User: The target is the Immunity protein 35 domain-containing protein from Streptomyces.

Target sequence: MLSKEEALDFAAALLRRVYPEKTDSLVMVPEKCVEYAYGWAIAFDWKEHIETGDWLLSPITSVVIVPHDGGKAHFPPSVLPVDDYMHRRASGDWPPKE

Starting nanobody, numbered sequentially like the target: QVQLVESGGGSVQAGGSLRLSCAASGNTSSLLLMGWFRQGPGKEREGVASINLVDGKTYYTDSVKGRFTISQDNAKNTIYLQMNSLKPEDTAMYFCAGIGKDAIAPDRREAFTYWGRGTQVTVSS

In silico complex, binder last:
Amino acid sequence: MLSKEEALDFAAALLRRVYPEKTDSLVMVPEKCVEYAYGWAIAFDWKEHIETGDWLLSPITSVVIVPHDGGKAHFPPSVLPVDDYMHRRASGDWPPKE
Amino acid sequence: QVQLVESGGGSVQAGGSLRLSCAASGNTSSLLLMGWFRQGPGKEREGVASINLVDGKTYYTDSVKGRFTISQDNAKNTIYLQMNSLKPEDTAMYFCAGIGKDAIAPDRREAFTYWGRGTQVTVSS
Repeated sequence: MLSKEEALDFAAALLRRVYPEKTDSLVMVPEKCVEYAYGWAIAFDWKEHIETGDWLLSPITSVVIVPHDGGKAHFPPSVLPVDDYMHRRASGDWPPKE
Repeated sequence: QVQLVESGGGSVQAGGSLRLSCAASGNTSSLLLMGWFRQGPGKEREGVASINLVDGKTYYTDSVKGRFTISQDNAKNTIYLQMNSLKPEDTAMYFCAGIGKDAIAPDRREAFTYWGRGTQVTVSS
């Protein structure tokens, strides 16, 4: 079972790998993180969005999923609300049938 | 591929209203977000409004808040921009744009990859 602090570290590491050019802009948002049975939804943002309020400068996906089961930190699928995704993973209803 | 087609542009007096439509066709299930941009004479293109097609959340640029409303229909293939209390400074070419579910970009600005050809809105004094 991962702590919030551990999950924040895993999520930040993923974000620095995927967006190395944004490393200096990265802001973790601990107060918006949500724990689910499956794992953590870890919130983040970019400094430029925080500073300007310009919706164009916000992340497309503003959370990273960090599973409790030791699975890799990853972005949730963009086609589902995060709550729905986390519920499906916890119940074993993943991946969806084609 | 996805094609976006705008309609509903035209000329109107200040204080009037117009409703823009953007119909998406092709692989429309691949769309995550749709929105409106505009470019006025001698100005840079700017964002106006957008809607997340998955959760329905809407976003507006400050200059249009309270006057413009973005919405989607039940089929999720068309979005609308209801423009009320129009001002001469709203005169612009209005473009529909979209973000695909497979977009890989750090922010929304870089993620908009589908673009319509635009529809002209002219607001006279």

All structures and outcomes here are computed, with verdicts resting on predicted interface scores rather than measured affinities.

What does the nanobody mutant Val54Ile/Ala105Val do?

Model: It gives a predicted loss. In CDR2, Ile54 covers target Val79, Leu80 and Pro81 just as valine does. In CDR3, Val105 loses alanine's backbone hydrogen bond with target Tyr19, a possible cause.

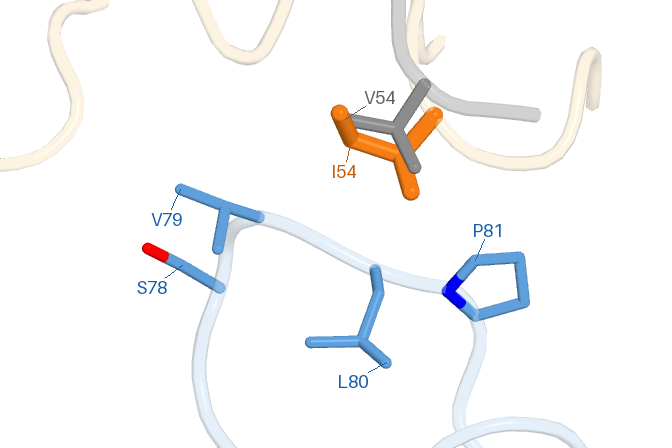
Val54Ile beside target Val79, Leu80 and Pro81, with the old side chain gray, the new one orange and the target blue. Each close-up shows one of several predicted models, with close polar atoms joined by dashes; only those that persist from model to model count as bonds in the text.

User: What about Asp107Thr/Arg108Met in CDR3?

Model: The modelled interface improves, and this mutant becomes the incumbent. Thr107 still rests against target Leu57. Met108 gives up arginine's side-chain hydrogen bonds to target Trp55 and Ser58, but keeps the backbone pairing with Leu56 and Ser58 and extends its packing from Trp55 and Leu56 to Ile60. Uncharged side chains may suit this greasy patch, though neither mutation is tested alone.

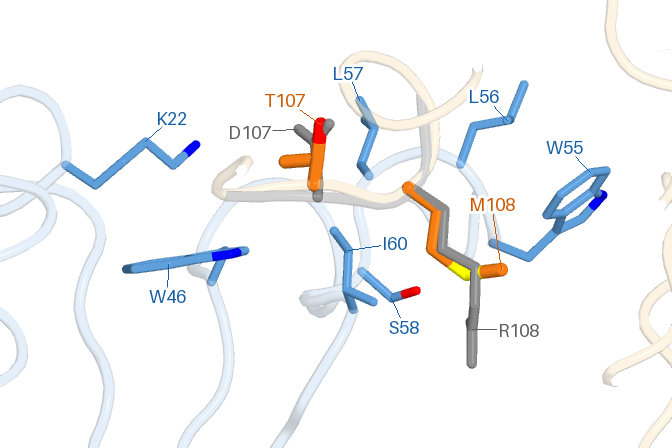
Arg108Met and Asp107Thr with target Trp55, Leu56, Leu57, Ser58 and Ile60.

User: And Ala105Leu/Pro106Arg/Thr107Phe/Arg109Lys on that incumbent?

Model: The predicted loss is large. Phe107 reaches target Lys22 and Trp46, but Arg106 abandons proline's packing there and its backbone bond to Trp46. Leu105 loses the bond to target Tyr19, and Lys109 lacks the salt bridge that the incumbent's Arg109 makes with target Asp54. The pose also shifts.

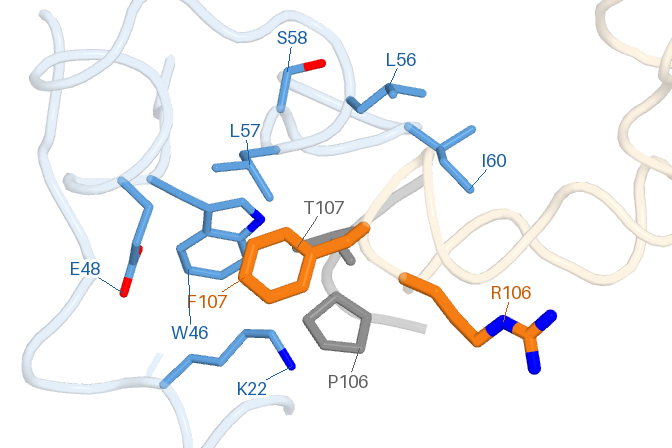
Thr107Phe and Pro106Arg near target Lys22, Trp46 and Leu57.

User: How does Ser50Gln/Tyr59Arg/Arg109Lys/Phe112Leu fare?

Model: It is far inferior by the score. In CDR2, Gln50 and Arg59 stay against target Trp55, and Arg59 adds a hydrogen bond to target Ser58. However, framework Thr61 loses its bond to Trp55, and Lys109 again misses target Asp54. Leu112 cannot hold phenylalanine's contact with target Trp55 and Leu56, perhaps for lack of reach.

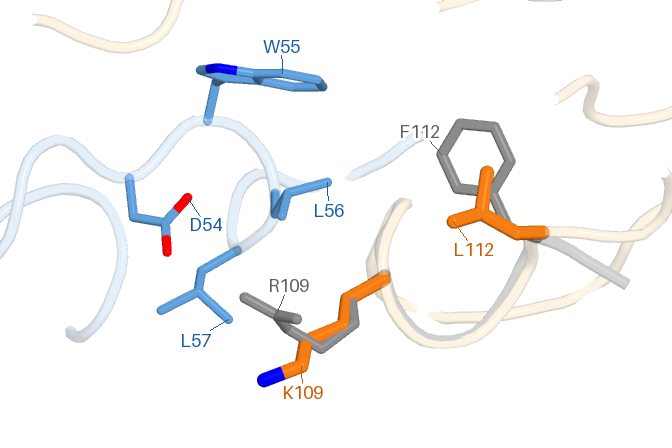
Arg109Lys and Phe112Leu beside target Asp54, Trp55 and Leu56.

User: What happens with Thr107Tyr/Arg109Gln?

Model: The modelled interface deteriorates. Tyr107 keeps target Leu57, adds packing with Lys22 and Trp46, and hydrogen-bonds to Lys22 and Glu48. Neutral Gln109 retains the backbone pairing with target Leu56 but cannot form the Asp54 salt bridge, which may outweigh those additions.

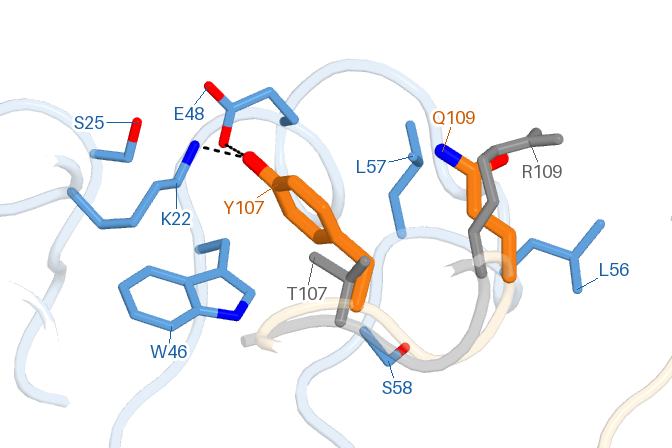
Thr107Tyr and Arg109Gln with target Lys22, Trp46, Glu48 and Leu56.

User: And Leu32Tyr/Pro106Ile?

Model: This pair is predicted to be damaging. In CDR1, Tyr32 adds target Ile60 to leucine's contact with Ser78, while Ile106 keeps proline's partners and adds target Glu21. The contacts do not explain the loss, although proline's rigidity might help shape the loop.

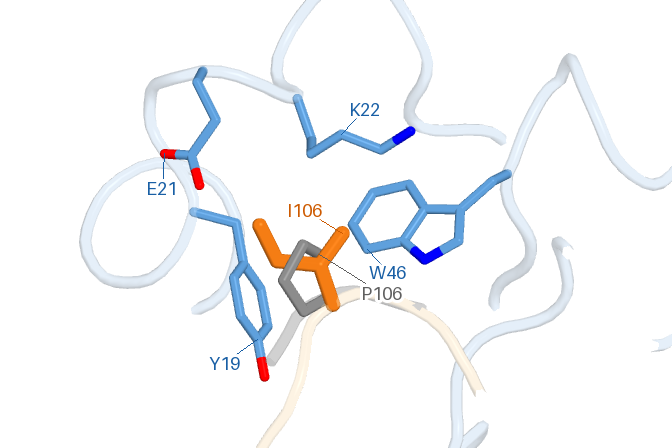
Pro106Ile among target Tyr19, Glu21, Lys22 and Trp46.

User: What comes of Val54Ile/Ile104Tyr/Pro106Ser/Thr107Asn?

Model: It is predicted to be tolerated, with essentially no change, so the incumbent stays. Ile54 meets target Leu80 and Pro81, where the incumbent's valine only grazes Ser78 and Val79, and Tyr104 brushes target Val18. Ser106 keeps the backbone bond to target Trp46 without packing against it, and Asn107 still meets target Leu57. Binder Ala105 loses its Tyr19 bond, so gains and losses may cancel. In this combination, proline is dispensable.

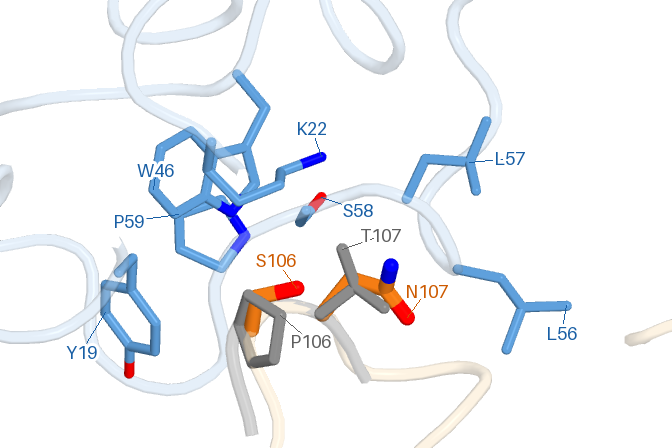
Pro106Ser and Thr107Asn near target Tyr19, Lys22, Trp46 and Leu57.

User: How about Leu32Asn/Val54Leu/Lys101Ser/Ala111Met?

Model: A large predicted loss follows. Asn32 trades packing for a hydrogen bond with target Ser78, Leu54 makes only glancing contact, and Met111 meets target Ile60 as alanine does. Ser101 loses lysine's backbone bond to Ser78 and its packing against target Val79, suggesting that the long side chain is useful.

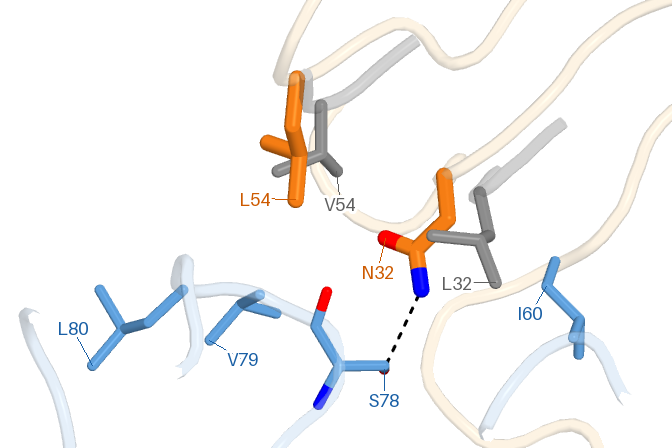
Val54Leu and Leu32Asn beside target Ser78, Val79 and Leu80.

User: What does Thr107Gly/Ala111Ile do?

Model: It is predicted to be severely damaging, with no reliable placement of the nanobody. Glycine removes the side chain that meets target Leu57 and may loosen the loop, while branched isoleucine might crowd target Ile60. Neither idea can be checked without a trustworthy pose.

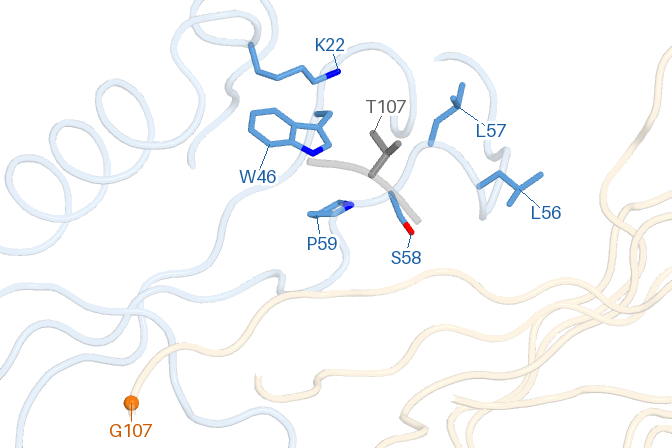
Thr107Gly laid onto the incumbent's pose, near target Trp46, Leu56 and Leu57.

User: And Ser50Leu/Pro106Ile?

Model: The modelled interface deteriorates sharply. Leu50 still touches target Trp55, but binder Thr61 and Met108 both lose their hold on that residue, so added bulk may disturb its fit. Ile106 keeps the backbone bond to target Trp46 without proline's packing there, and binder Ala105 loses its bond to target Tyr19.

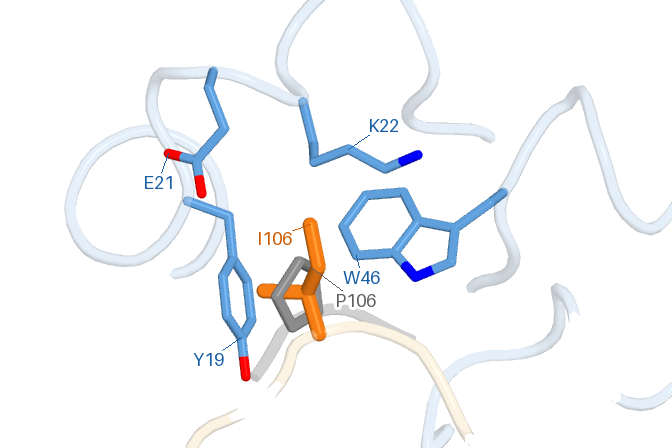
Pro106Ile with target Tyr19, Lys22 and Trp46.

User: How does Leu32Thr/Ser50Ile/Ala105Trp/Phe112Met compare?

Model: It is inferior by the score. Thr32 preserves contact with target Ser78, but Trp105 loses the bond to target Tyr19, and Met112 lets go of target Trp55 and Leu56. Ile50 touches Trp55 while binder Thr61 and Met108 again disengage from it, consistent with crowding.

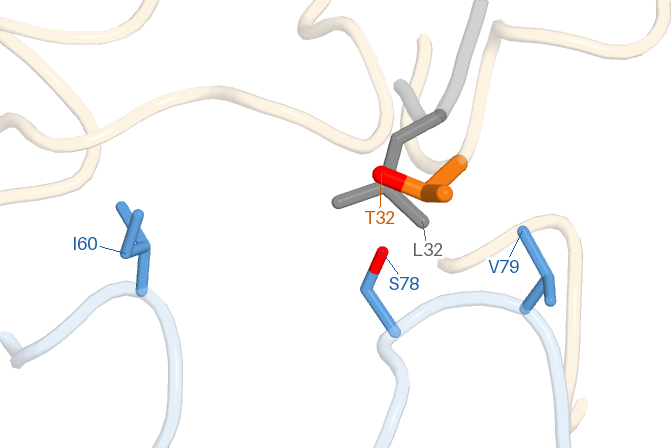
Leu32Thr near target Ile60, Ser78 and Val79.

User: What about Ser29Tyr/Leu32Asp/Ala103Ser/Ala111Gly?

Model: This is a predicted gain, and the mutant becomes the incumbent. Asp32 replaces leucine's packing with a hydrogen bond to target Ser78, whose hydroxyl suits a polar partner. Tyr29, like serine, makes no lasting contact, and Ser103 and Gly111 only skim target Ile60. Binder Ile99 now packs against Ile60, possibly using room freed by glycine. Binder Asp102 bonds to Ser78 as Lys101's bond there disappears, and the backbone bond to target Tyr19 passes from Ala105 to Ile104. No single mutation can take the credit.

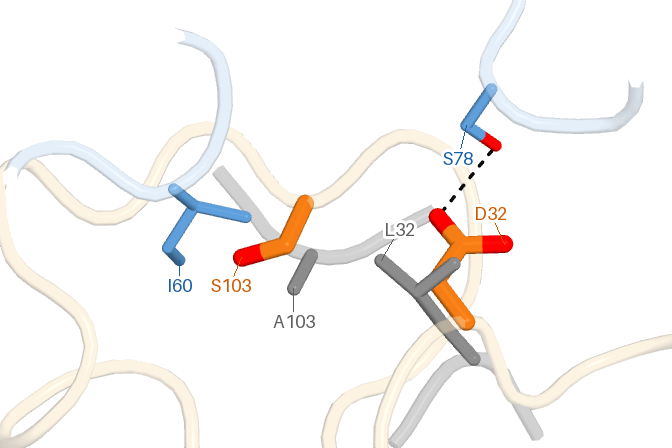
Leu32Asp and Ala103Ser with target Ile60 and Ser78.

User: From there, what does Ser50Phe/Tyr59Trp/Ile104Leu/Gly111Pro do?

Model: It brings a large predicted loss. Phe50 meets target Leu56 instead of Trp55, and Trp59 touches both. Leu104 exchanges the Tyr19 bond for contact with target Val18, while Pro111 leaves target Ile60. The pose shifts, perhaps pushed by the larger rings: binder Tyr29 reaches target Ser78 and Pro96, but framework Phe37 loses Leu56 and binder Val54 loses Val79 and Leu80.

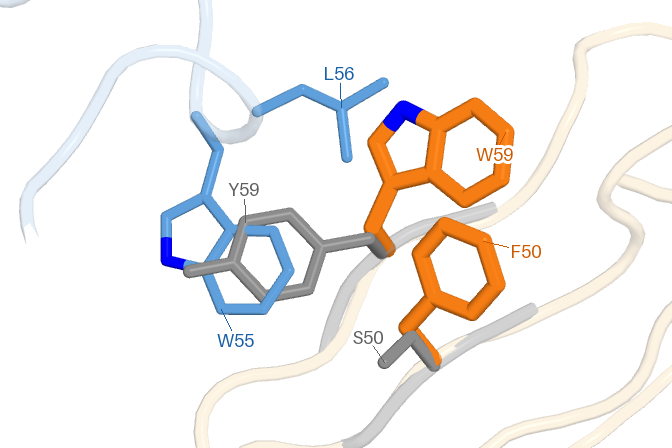
Tyr59Trp and Ser50Phe beside target Trp55 and Leu56, with the old binder laid onto the new pose.

User: And Lys101Arg/Ser103Ala/Thr107Asp/Met108Arg?

Model: The mutant is far inferior by the score and has no dependable pose. It alters the lysine that meets target Val79 and restores the starting residues at 103, 107 and 108. Putting charges back beside target Leu57 and Ile60 may hurt, but the starting design does dock with them, so that explanation is incomplete.

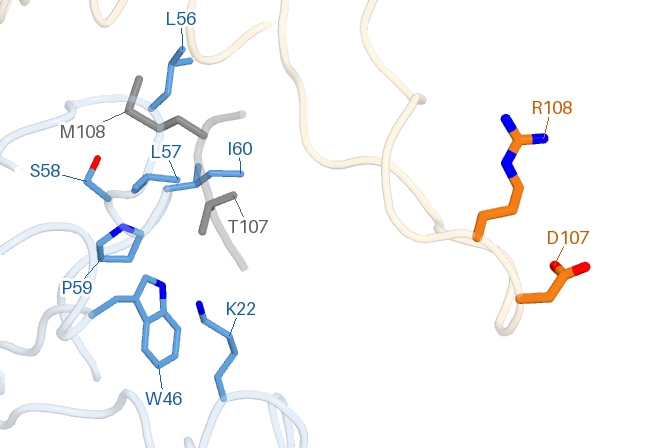
Met108Arg and Thr107Asp laid onto the incumbent's pose, near target Leu56, Leu57 and Ile60.

User: What happens with Asp32Thr/Tyr59Ser/Pro106Leu/Arg109Ile?

Model: It is predicted to be very damaging, and the binding arrangement is uncertain. The mutations remove the aspartate bonded to target Ser78, the ring against Trp55, the proline beside Tyr19 and Lys22, and the charge paired with Asp54. Any of these could contribute.

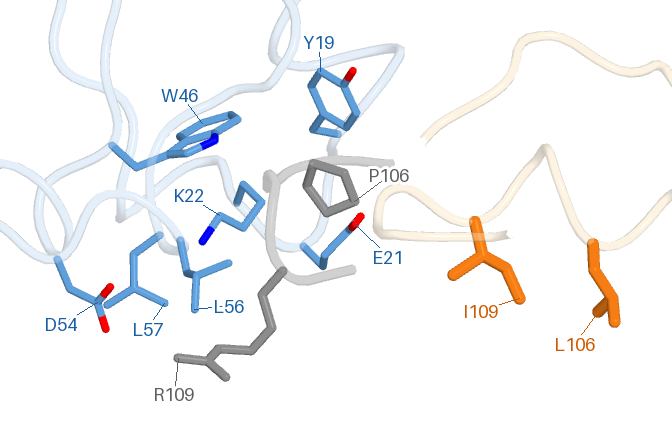
Pro106Leu and Arg109Ile laid onto the incumbent's pose, near target Tyr19, Lys22, Asp54 and Leu56.

User: And Val54Leu/Phe112Met?

Model: The predicted loss is large, with no credible pose. In the incumbent, Val54 lies against target Val79, Leu80 and Pro81, and Phe112 against Trp55 and Leu56. Both replacements make weak or unsteady contact in earlier mutants, suggesting that shape matters as well as hydrophobicity.

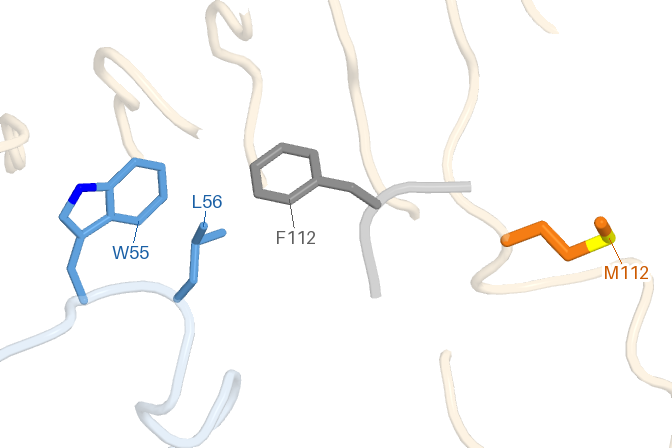
Phe112Met laid onto the incumbent's pose, beside target Trp55 and Leu56.

User: Which design is best overall?

Model: The incumbent, carrying Ser29Tyr/Leu32Asp/Ala103Ser/Asp107Thr/Arg108Met/Ala111Gly, is far superior to the start by the score, and its interface is confidently predicted.

Final sequence: QVQLVESGGGSVQAGGSLRLSCAASGNTYSLDLMGWFRQGPGKEREGVASINLVDGKTYYTDSVKGRFTISQDNAKNTIYLQMNSLKPEDTAMYFCAGIGKDSIAPTMREGFTYWGRGTQVTVSS

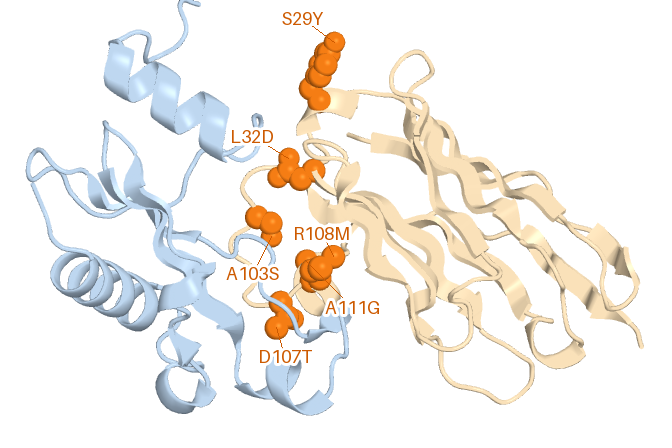
The final complex, with the target pale blue, the binder pale orange and side chains that differ from the start as orange spheres.

User: What does this target want from a binder?

Model: The predictions favor enclosing target Trp55, Leu56 and Leu57 with largely uncharged side chains: aromatic Phe37, Tyr59 and Phe112, flexible Met108, and modest Ser50 and Thr107, with Thr61 hydrogen-bonding to Trp55. CDR3 pairs its backbone with target Leu56 and Ser58, and Arg109 supplies the charge for target Asp54.

Around that core, they favor polar Asp32 and Asp102 at target Ser78, Val54 and long Lys101 against Val79, and Ile99 on Ile60 with little bulk at binder position 111. Pro106 fits beside target Tyr19 and Lys22, though serine is tolerated in one combination.

They argue against enlarging binder Ser50 or Ala105 and against replacing Arg109 or Phe112, even with similar residues. Because every mutant combines mutations, these preferences are inferences, and actual binding remains unknown.